Interviewer: The target is a bacterial resolvase/invertase-type recombinase catalytic domain-containing protein.

Target sequence: MTEEKFTAVYLMVRKEELRPEDEGSYEKPLAAQREACLAFIRENLPAEDQDAVSIYTSRSQLFMDMDRKKVKRLVVYELDRLAADTKELEGILFECRSAGVPVLAVR

Starting minibinder: MKKEEIVKKIAEKFEEGGEESEKEIKELLKELAKKLSGLSKKLALKNNDKFMLELAKIIVFNHFIKQ

All structures and binding outcomes discussed here come from computation, not measurement.

The first design is K57R. What does it do?

Designer: K57, in the binder's helix 4, sits near the target's R97, another positive charge. The mutation is predicted to be advantageous and gives us the current lead. Arginine keeps the charge but now lies against R97. Flat guanidinium groups can stack despite their repulsion, which may explain the gain.

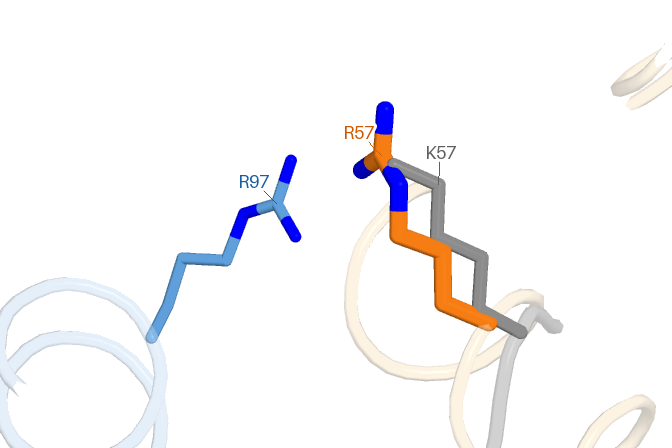
K57R beside target R97, with the old side chain gray, the new one orange and the target blue. Dashes in these pictures mark polar contacts in a single prediction; only those that persist from model to model count as bonds in the text.

Interviewer: What about F51I, in the same helix?

Designer: F51 rests against the target's E90 and F94. Predicted affinity increases, so isoleucine stays. It keeps the E90 contact without F94, while binder K42 and L43 reach target T86 and L89, respectively, and binder L39 leaves target A84. A smaller side chain may let helix 3 settle differently.

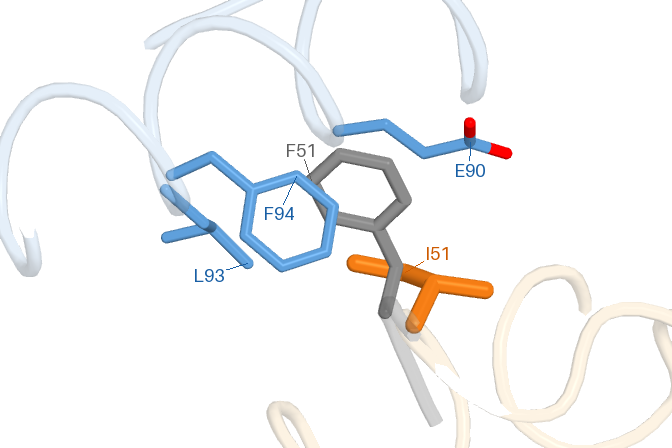
F51I with target E90, L93 and F94.

Interviewer: How does N48S fare?

Designer: N48, in the loop between binder helices 3 and 4, only grazes the target's E90. The result is a large predicted loss. Serine actually forms a hydrogen bond to E90, so the contacts don't explain it.

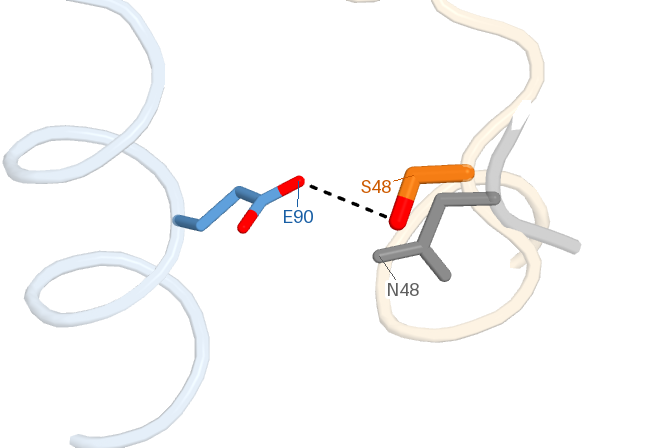
N48S beside target E90.

Interviewer: And K66L, near the end of helix 4?

Designer: K66 leans on the target's F40 and hydrogen-bonds to the backbone of its A105 and V106. Leucine is expected to hurt badly, and the binder can no longer be placed reliably. A leucine side chain cannot donate hydrogen bonds, so the mutation probably removes an anchor.

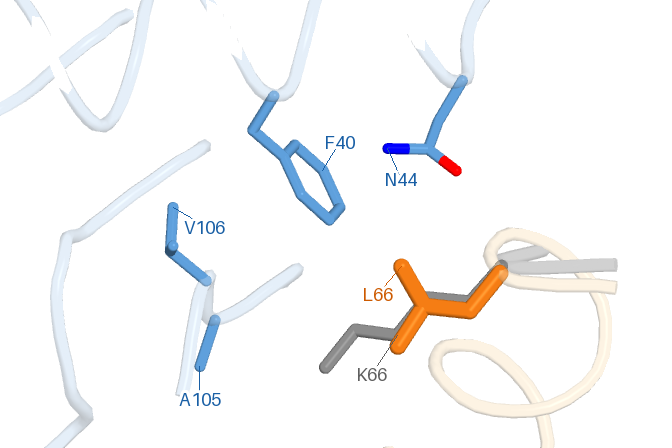
K66L with target F40, N44, A105 and V106.

Interviewer: What happens with I59L?

Designer: I59 lies in helix 4 and makes no consistent contact with the target. Predicted affinity decreases sharply. Leucine makes no lasting contact either, so the interface offers no explanation; perhaps the binder's own packing depends on isoleucine's shape.

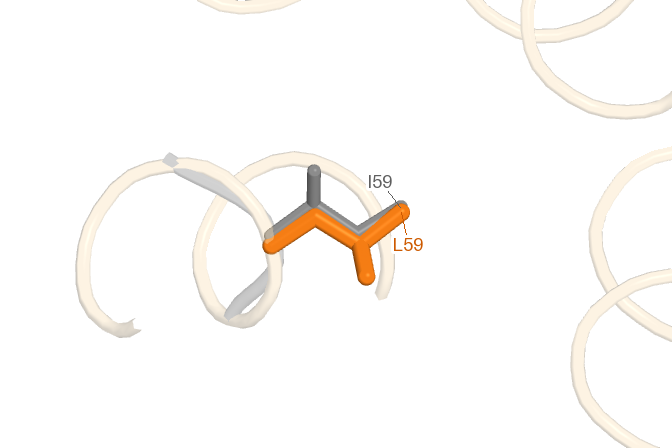
I59L, with no target residue near enough to draw.

Interviewer: What does N62M do?

Designer: N62, in helix 4, hydrogen-bonds to the backbone of V103 and A105 in a target strand and touches L104 between them. The modelled interface deteriorates greatly. Methionine contacts target F40, L104 and A105, but the amide's bonds disappear, as does the bond from binder K66 to A105. Nonpolar contact seems a poor substitute for pairing with that backbone.

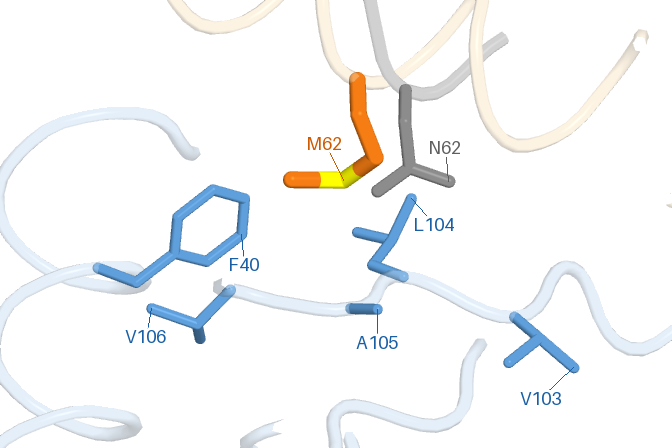
N62M with target F40 and V103 through V106.

Interviewer: How about K46Y, in the binder's loop?

Designer: K46 forms a salt bridge with the target's E90. Tyrosine is predicted to be very damaging. Its ring merely brushes target T86 and E90, apparently offering little in return for the lost charge pair.

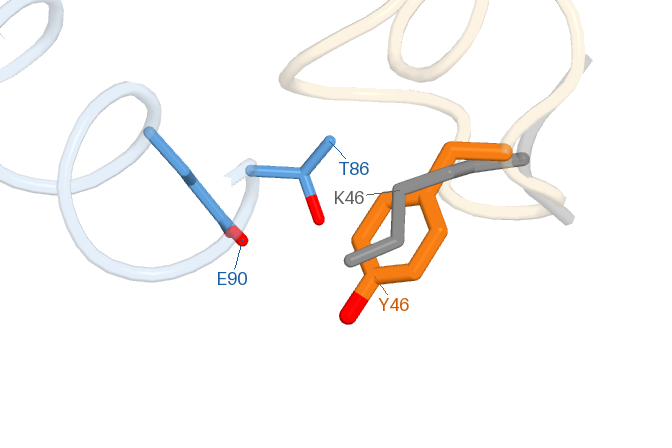
K46Y with target T86 and E90.

Interviewer: In helix 3, what comes of L39F?

Designer: L39 nestles among the target's D80, A83, D85 and L89, and its backbone hydrogen-bonds to D80. This is a large predicted loss. Phenylalanine shifts toward target E78 and L79, moving the backbone bond to E78, and binder K66 loses its bonds to target A105 and V106. The ring seems to displace the binder enough to disturb a distant anchor.

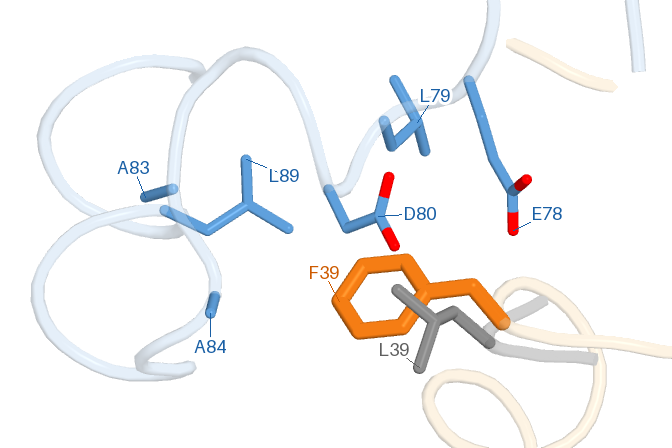
L39F with target E78, L79, D80 and L89, the old binder overlaid on the new pose.

Interviewer: And L39Y?

Designer: It replaces the same leucine, seated by target D80 and L89. Predicted affinity falls steeply. Tyrosine also moves the backbone bond to target E78, while binder N62 and K66 lose their bonds to target V103 and A105, respectively. Both rings appear to force an unfavorable pose.

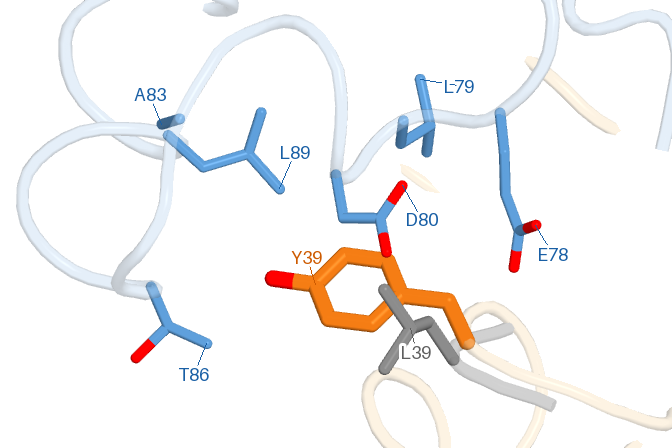
L39Y with target E78, L79, D80 and L89, the old binder overlaid on the new pose.

Interviewer: What is the effect of E54D?

Designer: E54, in helix 4, lies against the target's R97 and forms a salt bridge with it. Aspartate is expected to hurt. The bridge survives, but binder R57 moves away from R97, and binder N62 loses its bond to target V103. Holding the bridge with a shorter side chain may pull the helix out of position.

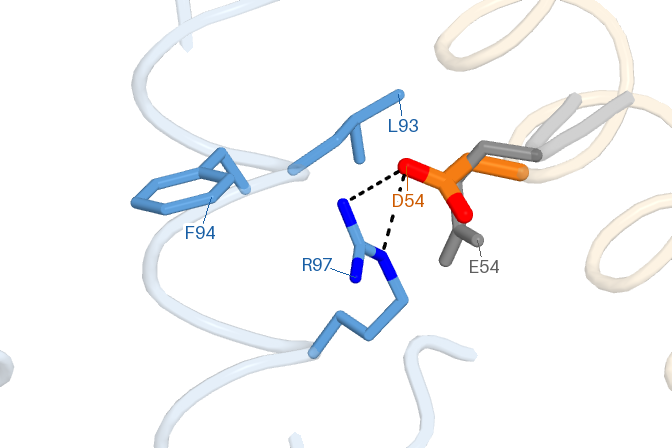
E54D with target L93, F94 and R97.

Interviewer: What about N48E?

Designer: The current lead still has the loop asparagine, just within reach of target E90. The modelled interface deteriorates severely. Glutamate puts a negative charge near E90, which could repel it. Since neutral serine also fares badly, though, asparagine may matter for the loop's shape.

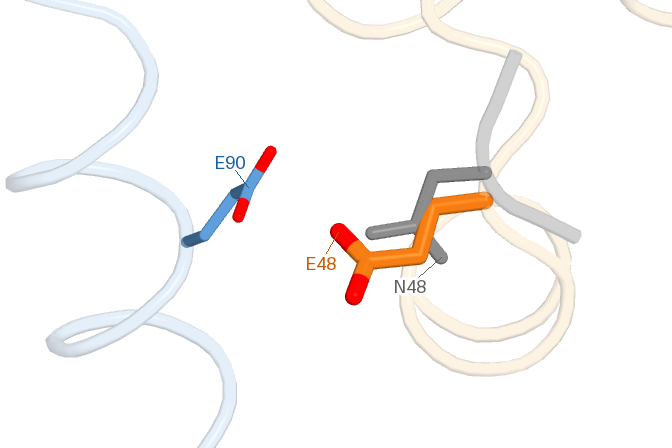
N48E beside target E90.

Interviewer: How does I65V turn out?

Designer: I65, late in helix 4, makes only glancing contact with target F40, N44 and L104. Valine brings a predicted gain and joins the current lead. It sits against L104, suggesting that the smaller side chain fits more snugly beside the strand.

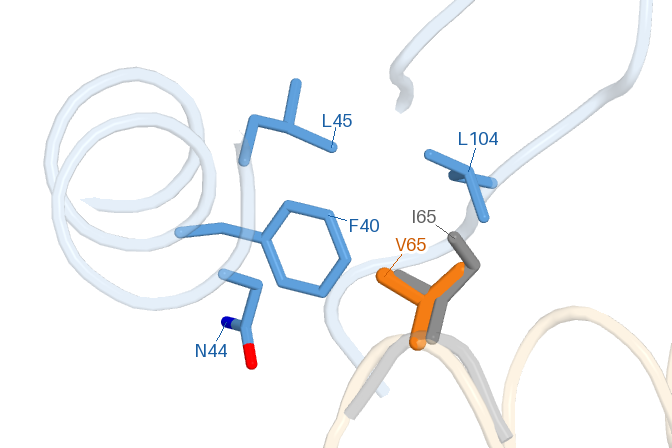
I65V with target F40, N44, L45 and L104.

Interviewer: What does S40N do?

Designer: The binder's S40, in helix 3, skims target L79 and D80. Asparagine is predicted to be highly damaging, and no dependable bound arrangement emerges. There may be too little room for a larger side chain.

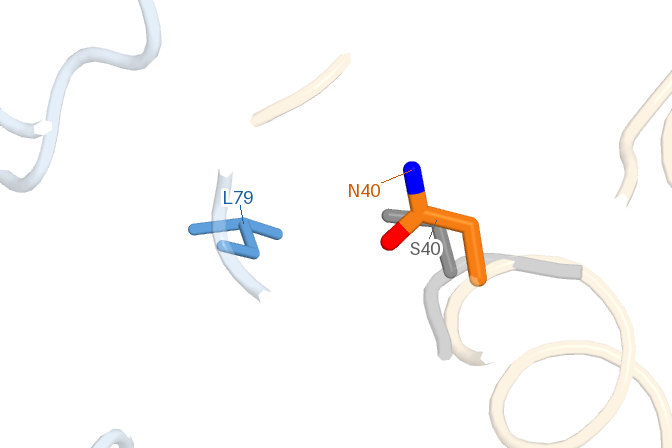
S40N beside target L79.

Interviewer: And the pair L39P+V65L?

Designer: Binder L39 occupies the patch around target D80 and L89, while V65 meets target L104. Together the mutations give a large predicted loss, leaving the binder's position uncertain. Proline could distort helix 3 and leucine could crowd the strand, but their effects can't be separated.

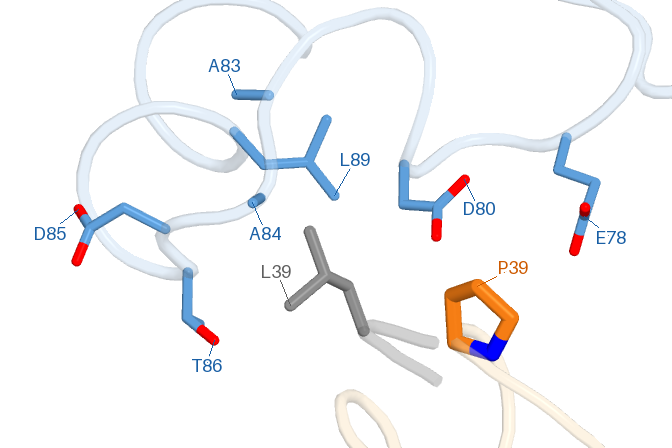
L39P with target residues including D80, A83, D85 and L89.

Interviewer: How about L53I+F61L?

Designer: Both are in helix 4. L53 has no stable partner on the target, and F61 covers target P102 and L104. The modelled interface improves, and both mutations enter the current lead. L61 keeps those partners, so a ring appears unnecessary, while I53 stays off the interface. The contacts don't explain the gain, and neither mutation can be credited alone.

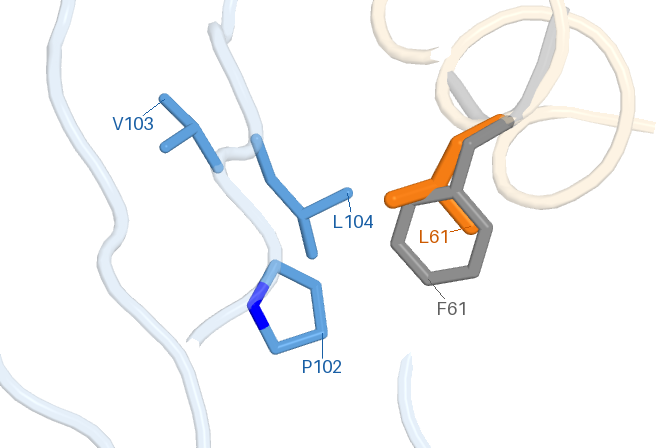
F61L with target P102, V103 and L104.

Interviewer: What does S40N do in this updated lead?

Designer: Binder S40 still lightly touches target L79 and D80. Predicted affinity again decreases sharply. This time there is a pose to read: asparagine grazes target L79 and R107, while neighboring binder L39 loses its bond to target D80 and its contacts with A83 and D85. The extra bulk may unseat that leucine.

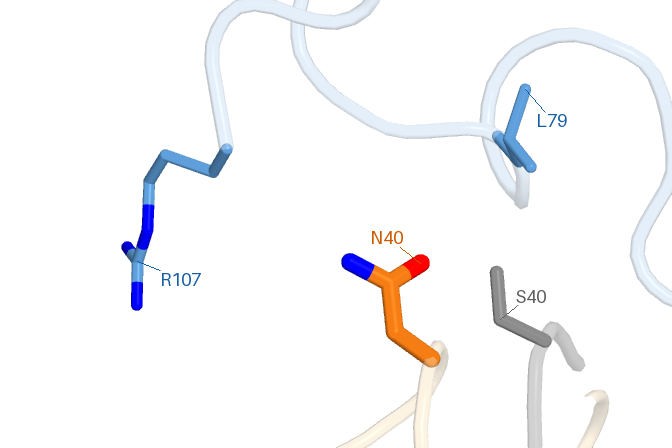
S40N with target L79 and R107.

Interviewer: What happens with L55K?

Designer: L55, in helix 4, has only faint contact with target L79. Lysine is expected to hurt greatly, and the complex has no trustworthy pose. A charge here may disrupt nonpolar packing within the binder or beside the target.

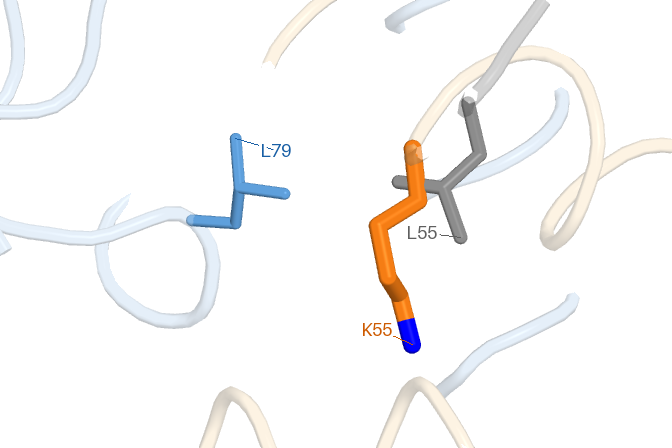
L55K beside target L79.

Interviewer: And I51L?

Designer: In the current lead, I51 contacts target E90, L93 and F94. Leucine brings a large predicted loss. It retains only E90, and binder V65 leaves target L104, although binder K46 gains a hydrogen bond to target T86. Since isoleucine also outdoes phenylalanine, its particular branching probably suits this target helix.

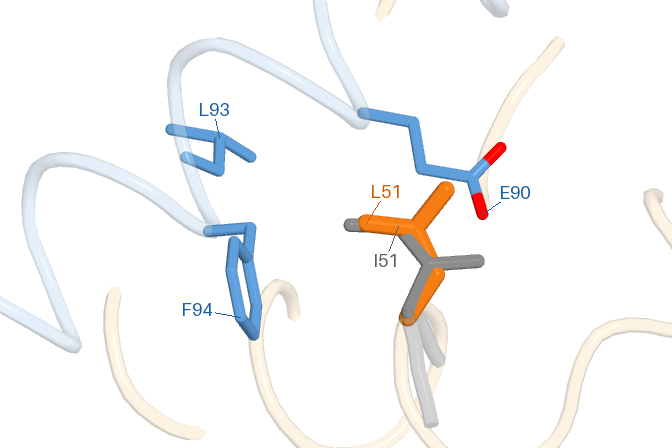
I51L with target E90, L93 and F94.

Interviewer: How does L39I fare?

Designer: L39 still lies among target D80, A83, D85 and L89. The mutation is predicted to be strongly damaging. Isoleucine keeps those contacts and the backbone bond, and adds target L79, A84 and T86, while binder K42 loses T86. That hardly explains so large a loss, though with the aromatic variants it suggests a preference for leucine's shape.

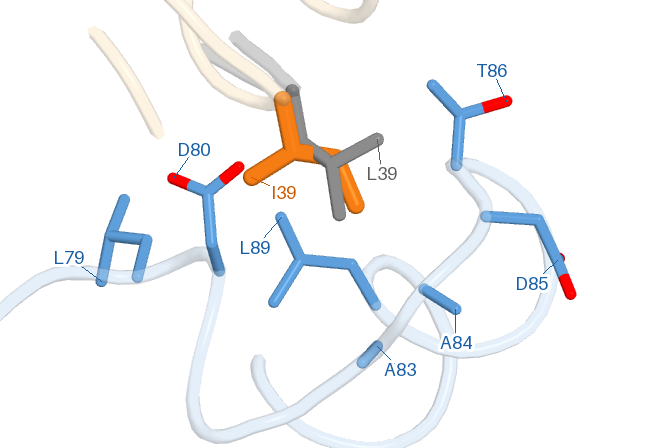
L39I with target residues including L79, D80, T86 and L89.

Interviewer: Which design is best overall?

Designer: The one carrying F51I+L53I+K57R+F61L+I65V. It shows a large predicted gain over the start, with a confidently modelled interface.

Its sequence: MKKEEIVKKIAEKFEEGGEESEKEIKELLKELAKKLSGLSKKLALKNNDKIMIELARIIVLNHFVKQ

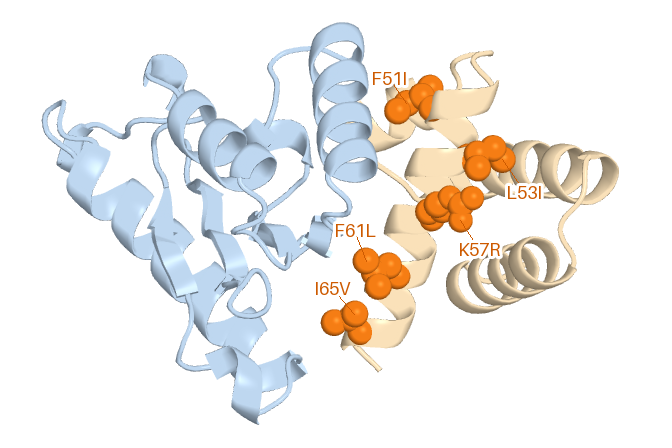
The final complex, with the target pale blue, the binder pale orange and the mutated side chains as orange spheres.

Interviewer: What does this target want from a binder?

Designer: The predictions favor a grip on three regions. Around target D80 to L89, they favor leucine at binder position 39 with a small serine beside it, supported by binder K42 and L43.

Along the target helix bearing E90, L93, F94 and R97, they favor binder K46 and N48 near E90, isoleucine at 51, glutamate at 54 for the salt bridge and arginine at 57. Binder I58 adds nonpolar contact with L93.

Along target P102 to V106, they favor binder N62 and K66 hydrogen-bonding to the backbone, with modest nonpolar side chains against L104: valine at 65 and leucine at 61, the latter seen only together with I53.

They disfavor rings or isoleucine at binder position 39, asparagine at 40, serine or glutamate at 48, a shorter acid at 54, and trading K46, N62 or K66 for more hydrophobic residues. Binder L55 and I59 are best kept despite scant target contact, and even swapping leucine and isoleucine can carry a large predicted cost.